Interviewer: The target is a blue (Type 1) copper domain protein from Halomicrobium: MLGTGVLGGCLSDSRDRTIAVGPGHRTVFEPEAVTVPSGATITWVLKSDNHNVVPATVPAGSDWEGTPGRPSITYGSGYSYETTFTISGTYDYFCQPHVDAGMTGSVVVE

The starting nanobody, numbered sequentially along its chain, is: QVQLVESGGGLVQAEGSLRLSCLVSGDVFGIEYLGWYRQAPGKQREFVARIFSFGLLAYADSVRGRFTISKDNSKKTLYLQMGSLQPEDTAVYYCRLLSEDDYWGQGTQVTVSS

Predicted structure:
Amino acid sequence: MLGTGVLGGCLSDSRDRTIAVGPGHRTVFEPEAVTVPSGATITWVLKSDNHNVVPATVPAGSDWEGTPGRPSITYGSGYSYETTFTISGTYDYFCQPHVDAGMTGSVVVE
Amino acid sequence: QVQLVESGGGLVQAEGSLRLSCLVSGDVFGIEYLGWYRQAPGKQREFVARIFSFGLLAYADSVRGRFTISKDNSKKTLYLQMGSLQPEDTAVYYCRLLSEDDYWGQGTQVTVSS
């Protein structure tokens, strides 16, 4: 996956990425996996209802909690959630309502 | 009253194993997950492992492959099987139960000698 400059001001910088959540009512994060340098901002944009971003595994020292609230709280189409990753390692996550359908994703921070 | 009581900590040689237990007493509704956290002297408490109410397991990278979280609902007990222990695993280990309320145990000390 090539990097996409989506947060303005840094269009030549491919560190930032946007992840579509449930595009076309499919139970997927698209792209499913991204690799970014430390300091990158990732934005999840919900394209359908009843989704969230829940961390499964995070690197030591990370305080990333995913979308606000408890893992049972979900969001609807149009909701946007972003975070900046500084600690290197692999961040695995899932959408709780659709985890049995395989709705999972990964951010690798170098 | 909901209480979480950890046990099974102690002193162990490097490369050794321990099994931690966390007994949940009282009735808790709406459990989101159960988990283990640890805090070494002078450091912030960090995530170790969790098991979601729907069964998914998650681990910190530093323990993946060495530690196993499990639970026994009939005994209302959460477990952490810790293998291949190293001195950097030395910490107080805390059990956590997240529901509408956030419950923590008092912790159990694990000390890994080299």

Designer: All structures and binding effects here are computed predictions, not laboratory measurements.

Interviewer: The first replacement is binder phenylalanine 54 to valine, in CDR2, where the ring rests on target Phe94, Gln96 and Val99. Gain, loss, or wash?

Designer: A large predicted gain, making this design the parent for what follows. Valine keeps target Gln96 and Val99 but leaves Phe94, while binder Phe52 picks up target Ala56. The smaller side chain may let the loop settle better.

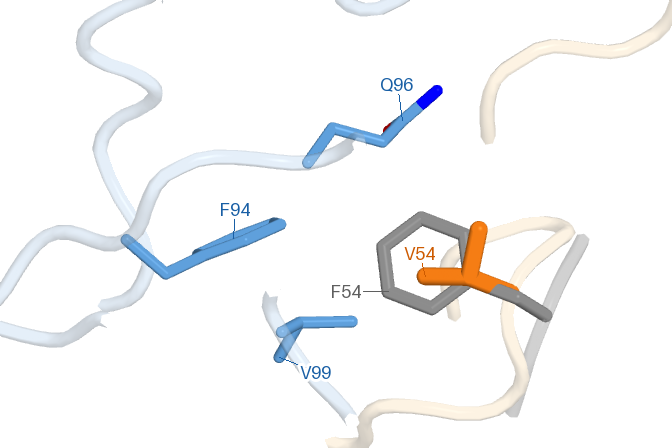
Phenylalanine 54 (gray) to valine (orange), with target Phe94, Gln96 and Val99 (blue). Only one of the repeated predictions is pictured each time, with dashes for its possible hydrogen bonds; a bond that most other predictions lack is treated as absent in the text.

Interviewer: Binder Leu98, in CDR3, only grazes target Pro71. Is the nanobody improved by leucine 98 to aspartate?

Designer: It appears not; predicted binding worsens sharply, and the parent stays. No reliable complex emerges, and losing so faint a contact doesn't explain why.

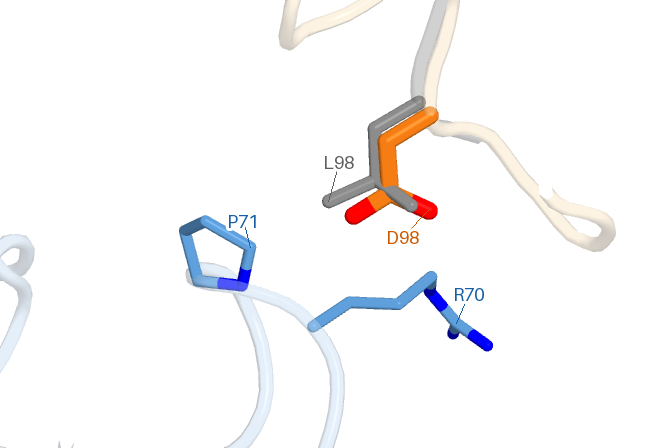
Leucine 98 to aspartate, overlaid on the parent's pose, with target Arg70 and Pro71.

Interviewer: Binder Phe29, in CDR1, has no lasting target contact. Does phenylalanine 29 to serine favour binding or disfavour it?

Designer: Favours it, in the prediction, so this becomes the parent. Serine makes no lasting contact either, but binder Arg50 gains a hydrogen bond to the target's Pro55 backbone, while binder Phe47 leaves target Val58. The benefit is probably indirect.

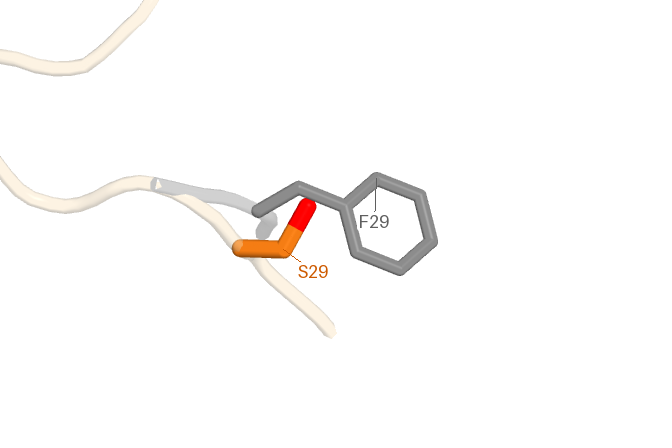
Phenylalanine 29 to serine, with no target residue near enough to draw.

Interviewer: Binder Phe52, in CDR2, lies against target Val54, Ala56 and Phe94. Briefly: phenylalanine 52 to tyrosine and binding?

Designer: No clear predicted effect, so phenylalanine stays. Tyrosine trades target Ala56 for Pro71 and hydrogen-bonds to the Pro55 backbone. Binder Arg50 gives up the target's Pro55 and Ala56 backbone for a salt bridge with Glu65. Binder Glu46 bonds to the target's Gly61 backbone, and binder Phe47 shifts from target Thr57 to Val58. These exchanges may cancel out.

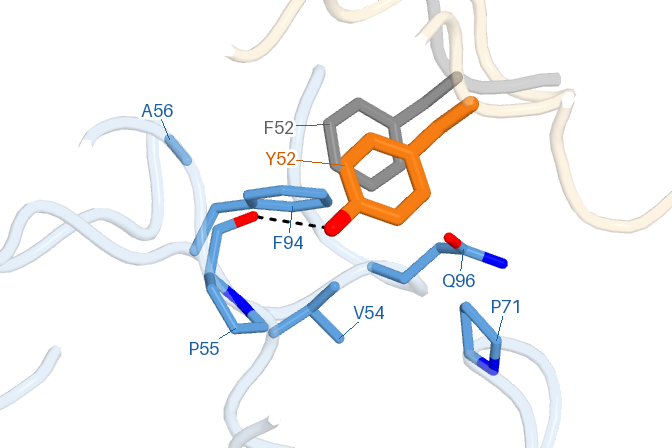
Phenylalanine 52 to tyrosine, with target Val54, Pro55, Ala56, Pro71, Phe94 and Gln96.

Interviewer: Next come binder tyrosine 33 to asparagine, arginine 50 to threonine and serine 53 to arginine. The tyrosine touches target Pro71, the arginine bonds to the target's Pro55 and Ala56 backbone, and the serine has no regular partner. Gain, loss, or wash?

Designer: A large predicted loss, and none is kept. The binder has no convincing placement. Threonine is probably too short to preserve arginine's hydrogen bonds, but any of the three could be responsible.

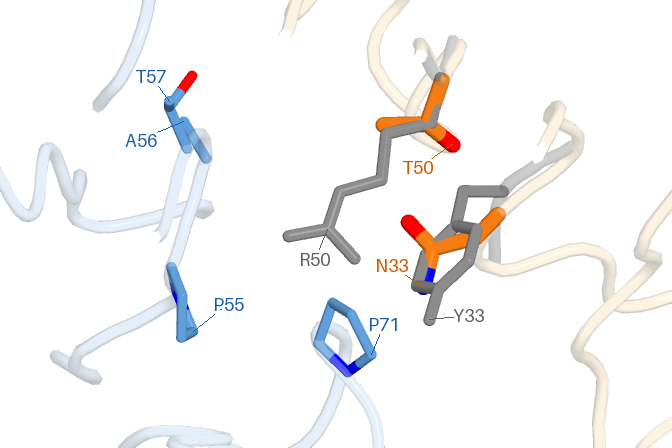
Tyrosine 33 to asparagine and arginine 50 to threonine, on the parent's pose, with target Pro55, Ala56, Thr57 and Pro71.

Interviewer: Now binder tyrosine 33 to leucine, leucine 98 to glutamine and serine 99 to alanine. The tyrosine rests on target Pro71, which Leu98 grazes, and the serine brushes target Arg70. Is the binder improved?

Designer: It appears so; predicted binding strengthens, and all three enter the parent. Binder Gln98 lies against target Arg70, which Ala99 only skims, while Leu33 has no persistent contact. Binder Glu32 and Phe47 gain packing on target Ser72 and Val58 respectively, and binder Tyr59 loses its backbone hydrogen bond to target Thr57. Long, neutral glutamine may suit this polar spot, though its contribution isn't isolated.

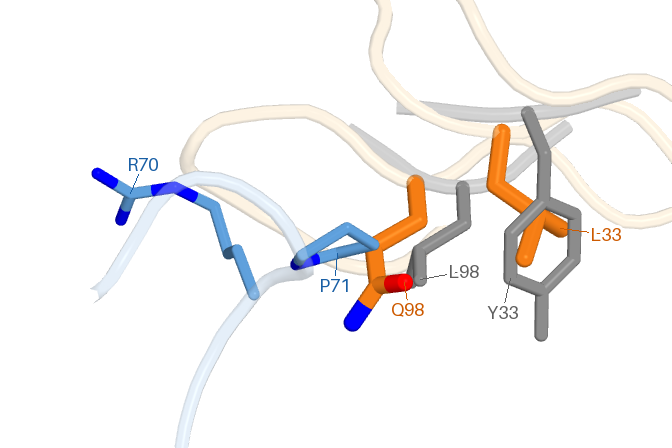
Leucine 98 to glutamine and tyrosine 33 to leucine, with target Arg70 and Pro71.

Interviewer: Take binder phenylalanine 52 to glycine, arginine 96 to glutamine and alanine 99 to tyrosine. The ring now contacts target Val54, Ala56, Pro71 and Phe94, the arginine forms a salt bridge with target Glu65, and the alanine skims target Arg70. Does the combination favour binding or disfavour it?

Designer: It is predicted to disfavour it strongly, so the parent stands. No dependable pose results. Removing both a central ring and a charge pair plausibly hurts, as might the added bulk at 99.

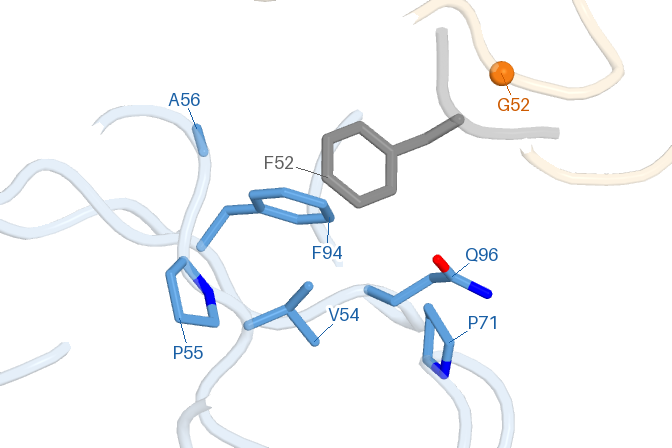
Phenylalanine 52 to glycine, on the parent's pose, with target Val54, Pro55, Ala56, Pro71, Phe94 and Gln96.

Interviewer: Binder serine 53 to glutamine, tyrosine 59 to phenylalanine and alanine 99 to tryptophan alter residues that lightly touch target Gln96, Thr57 and Arg70 respectively. Briefly, what happens to binding?

Designer: It is badly impaired in the prediction, and all three are dropped. The binder's position becomes uncertain. Larger side chains at 53 or 99 may crowd the interface edge, but their effects can't be separated.

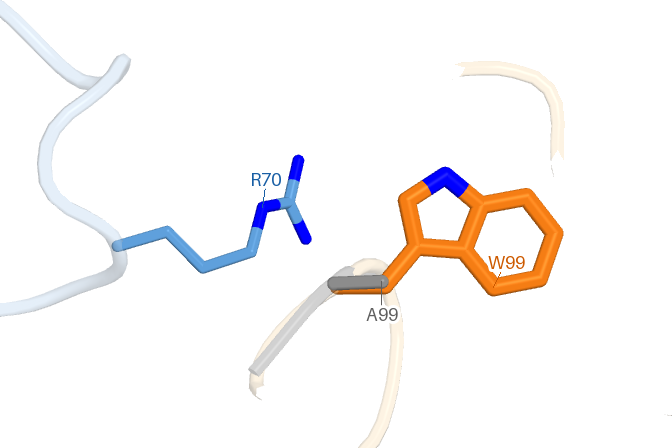
Alanine 99 to tryptophan, with target Arg70.

Interviewer: Binder Glu32, in CDR1, nestles against target Arg70, Pro71 and Ser72, forming a salt bridge with the arginine and hydrogen bonds with the serine's backbone and side chain. Quick check on glutamate 32 to valine: gain, loss, or wash?

Designer: A large computed loss, so glutamate stays. There is no trustworthy complex, probably because valine offers neither the charge nor the side-chain oxygens that suit this target loop.

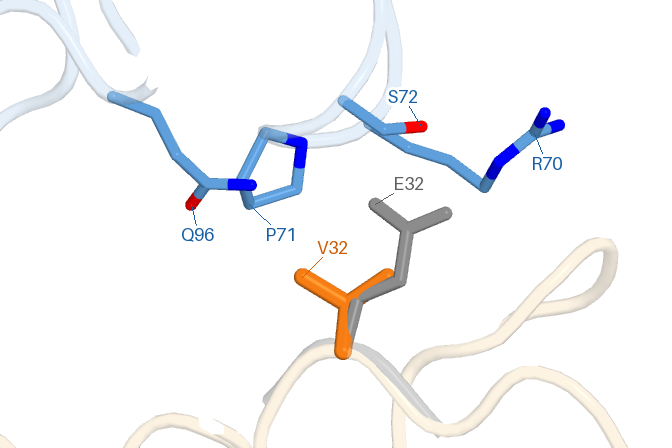
Glutamate 32 to valine, on the parent's pose, with target Arg70, Pro71, Ser72 and Gln96.

Interviewer: Binder Ala58, in CDR2, sits against target Ala56. Is the design improved by alanine 58 to serine?

Designer: It appears not; modelled binding worsens, and alanine remains. Serine keeps the contact and adds a hydrogen bond to that residue's backbone, while binder Glu46 reaches target Ala60. Perhaps the new bond doesn't repay the cost of stripping water from the hydroxyl.

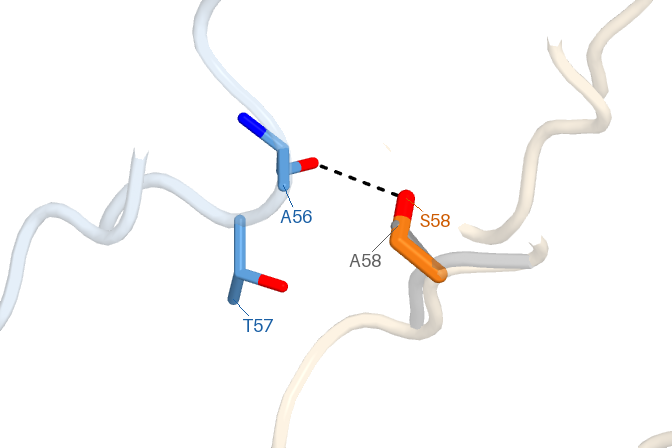
Alanine 58 to serine, with target Ala56 and Thr57.

Interviewer: Binder phenylalanine 52 to tyrosine returns, on a parent whose ring touches target Pro71 as well as Val54, Ala56 and Phe94. Does it favour binding or disfavour it?

Designer: Disfavours it, by prediction, so the parent holds. Tyrosine again leaves target Ala56 and bonds to the Pro55 backbone, which binder Arg50 releases. The hydroxyl seems to displace an existing bond, this time with less compensation elsewhere.

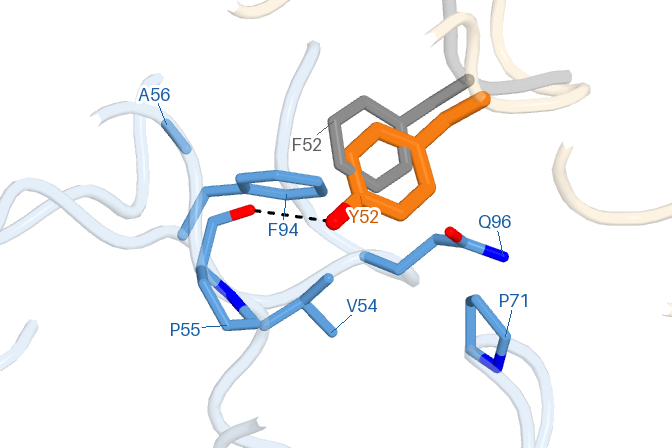
Phenylalanine 52 to tyrosine, with target Val54, Pro55, Ala56, Pro71, Phe94 and Gln96.

Interviewer: Binder Tyr59, in CDR2, just brushes target Thr57. Briefly: tyrosine 59 to asparagine and binding?

Designer: Essentially no predicted effect, and it isn't adopted. Asparagine makes similarly faint contact, suggesting the ring contributes little.

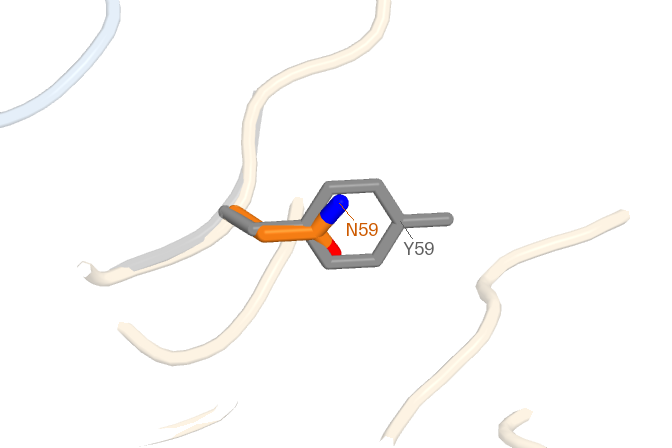
Tyrosine 59 to asparagine, with no target residue near enough to draw.

Interviewer: And binder tyrosine 59 to leucine, at that same glancing contact with target Thr57: gain, loss, or wash?

Designer: A predicted wash, leaving the parent unchanged. Leucine also hardly reaches the threonine. Aromatic, polar and aliphatic side chains fare alike, so this position is probably peripheral.

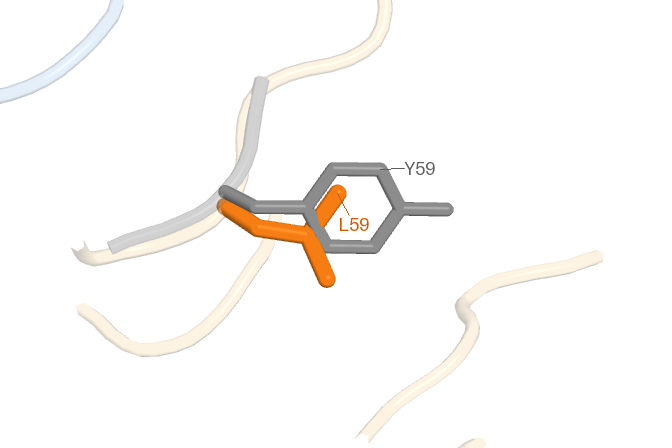
Tyrosine 59 to leucine, with no target residue near enough to draw.

Interviewer: Back to binder Glu32, with its bonds to target Arg70 and Ser72. Is the nanobody improved by glutamate 32 to glycine?

Designer: It appears not; expected binding falls steeply, and the design is set aside. No settled pose emerges. Glycine removes the whole side chain and may also loosen CDR1.

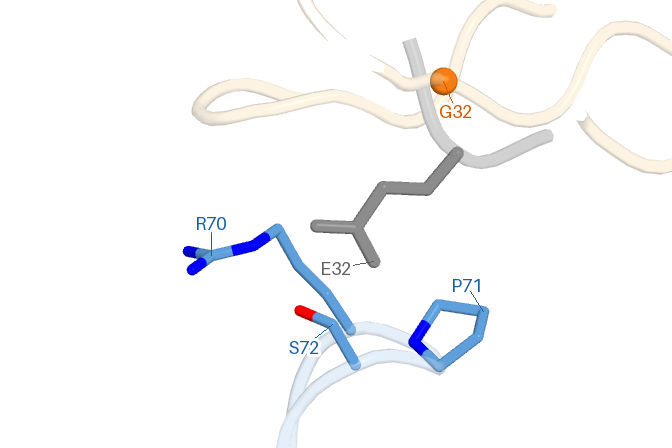
Glutamate 32 to glycine, on the parent's pose, with target Arg70, Pro71 and Ser72.

Interviewer: Consider binder glutamate 32 to leucine, alanine 58 to histidine and glutamine 98 to arginine. The original residues contact the target's Arg70–Ser72 loop, Ala56 and Arg70 respectively. Does this favour binding or disfavour it?

Designer: The prediction heavily disfavours it, so nothing carries forward. The complex is too uncertain to read. Leucine cannot form the salt bridge, histidine may crowd target Ala56, and arginine may repel target Arg70, but their shares are unknown.

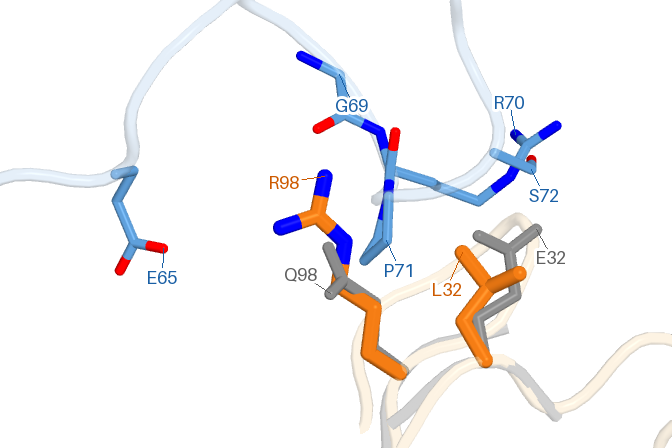
Glutamate 32 to leucine and glutamine 98 to arginine, on the parent's pose, with target Glu65, Gly69, Arg70, Pro71 and Ser72.

Interviewer: Briefly: binder glutamate 32 to isoleucine alone, at those contacts with target Arg70, Pro71 and Ser72?

Designer: It greatly impairs predicted binding, and glutamate is retained. Again the binder finds no reliable placement. As with valine, hydrophobic bulk apparently cannot substitute for the polar bonds.

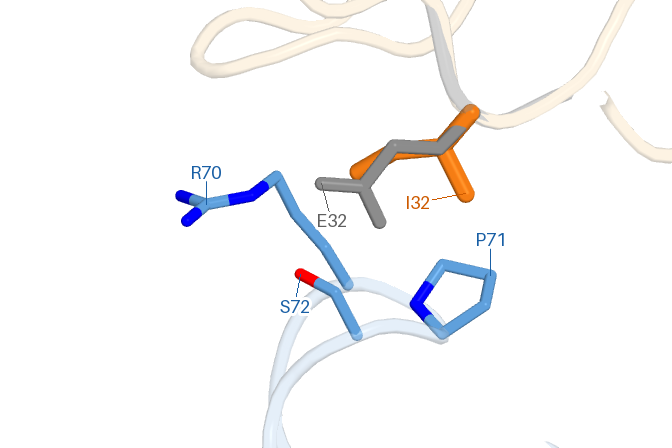
Glutamate 32 to isoleucine, on the parent's pose, with target Arg70, Pro71 and Ser72.

Interviewer: Which design is best overall?

Designer: The current parent, predicted to bind far better than the start. It carries phenylalanine 29 to serine, tyrosine 33 to leucine, phenylalanine 54 to valine, leucine 98 to glutamine and serine 99 to alanine.

Its interface is confidently modelled, and its sequence is: QVQLVESGGGLVQAEGSLRLSCLVSGDVSGIELLGWYRQAPGKQREFVARIFSVGLLAYADSVRGRFTISKDNSKKTLYLQMGSLQPEDTAVYYCRLQAEDDYWGQGTQVTVSS

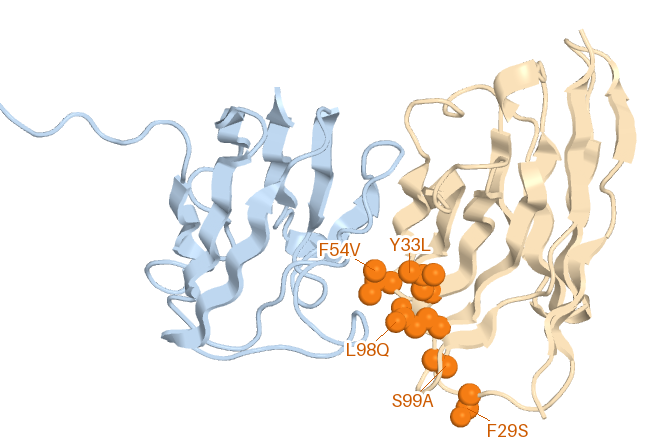
The final complex, target pale blue and binder pale orange, with changed side chains as orange spheres.

Interviewer: What does this target want from a binder?

Designer: The predictions most clearly favour glutamate at binder position 32, facing target Arg70 and Ser72. They also favour phenylalanine at 52 on the hydrophobic patch of target Val54, Ala56, Pro71 and Phe94, compact valine at 54 against target Gln96 and Val99, and alanine at 58 against target Ala56.

Other modelled contacts aren't tested individually: binder Arg50 with the target's Pro55–Ala56 backbone, Arg96 with target Glu65, Gln98 with target Arg70, Phe47 with target Thr57 and Val58, and Leu56 with target Phe94.

On the binder, position 59 looks tolerant. The predictions argue against hydrophobic residues or glycine at 32, aspartate at 98, added hydroxyls at 52 or 58 and, less certainly, large aromatics at 99.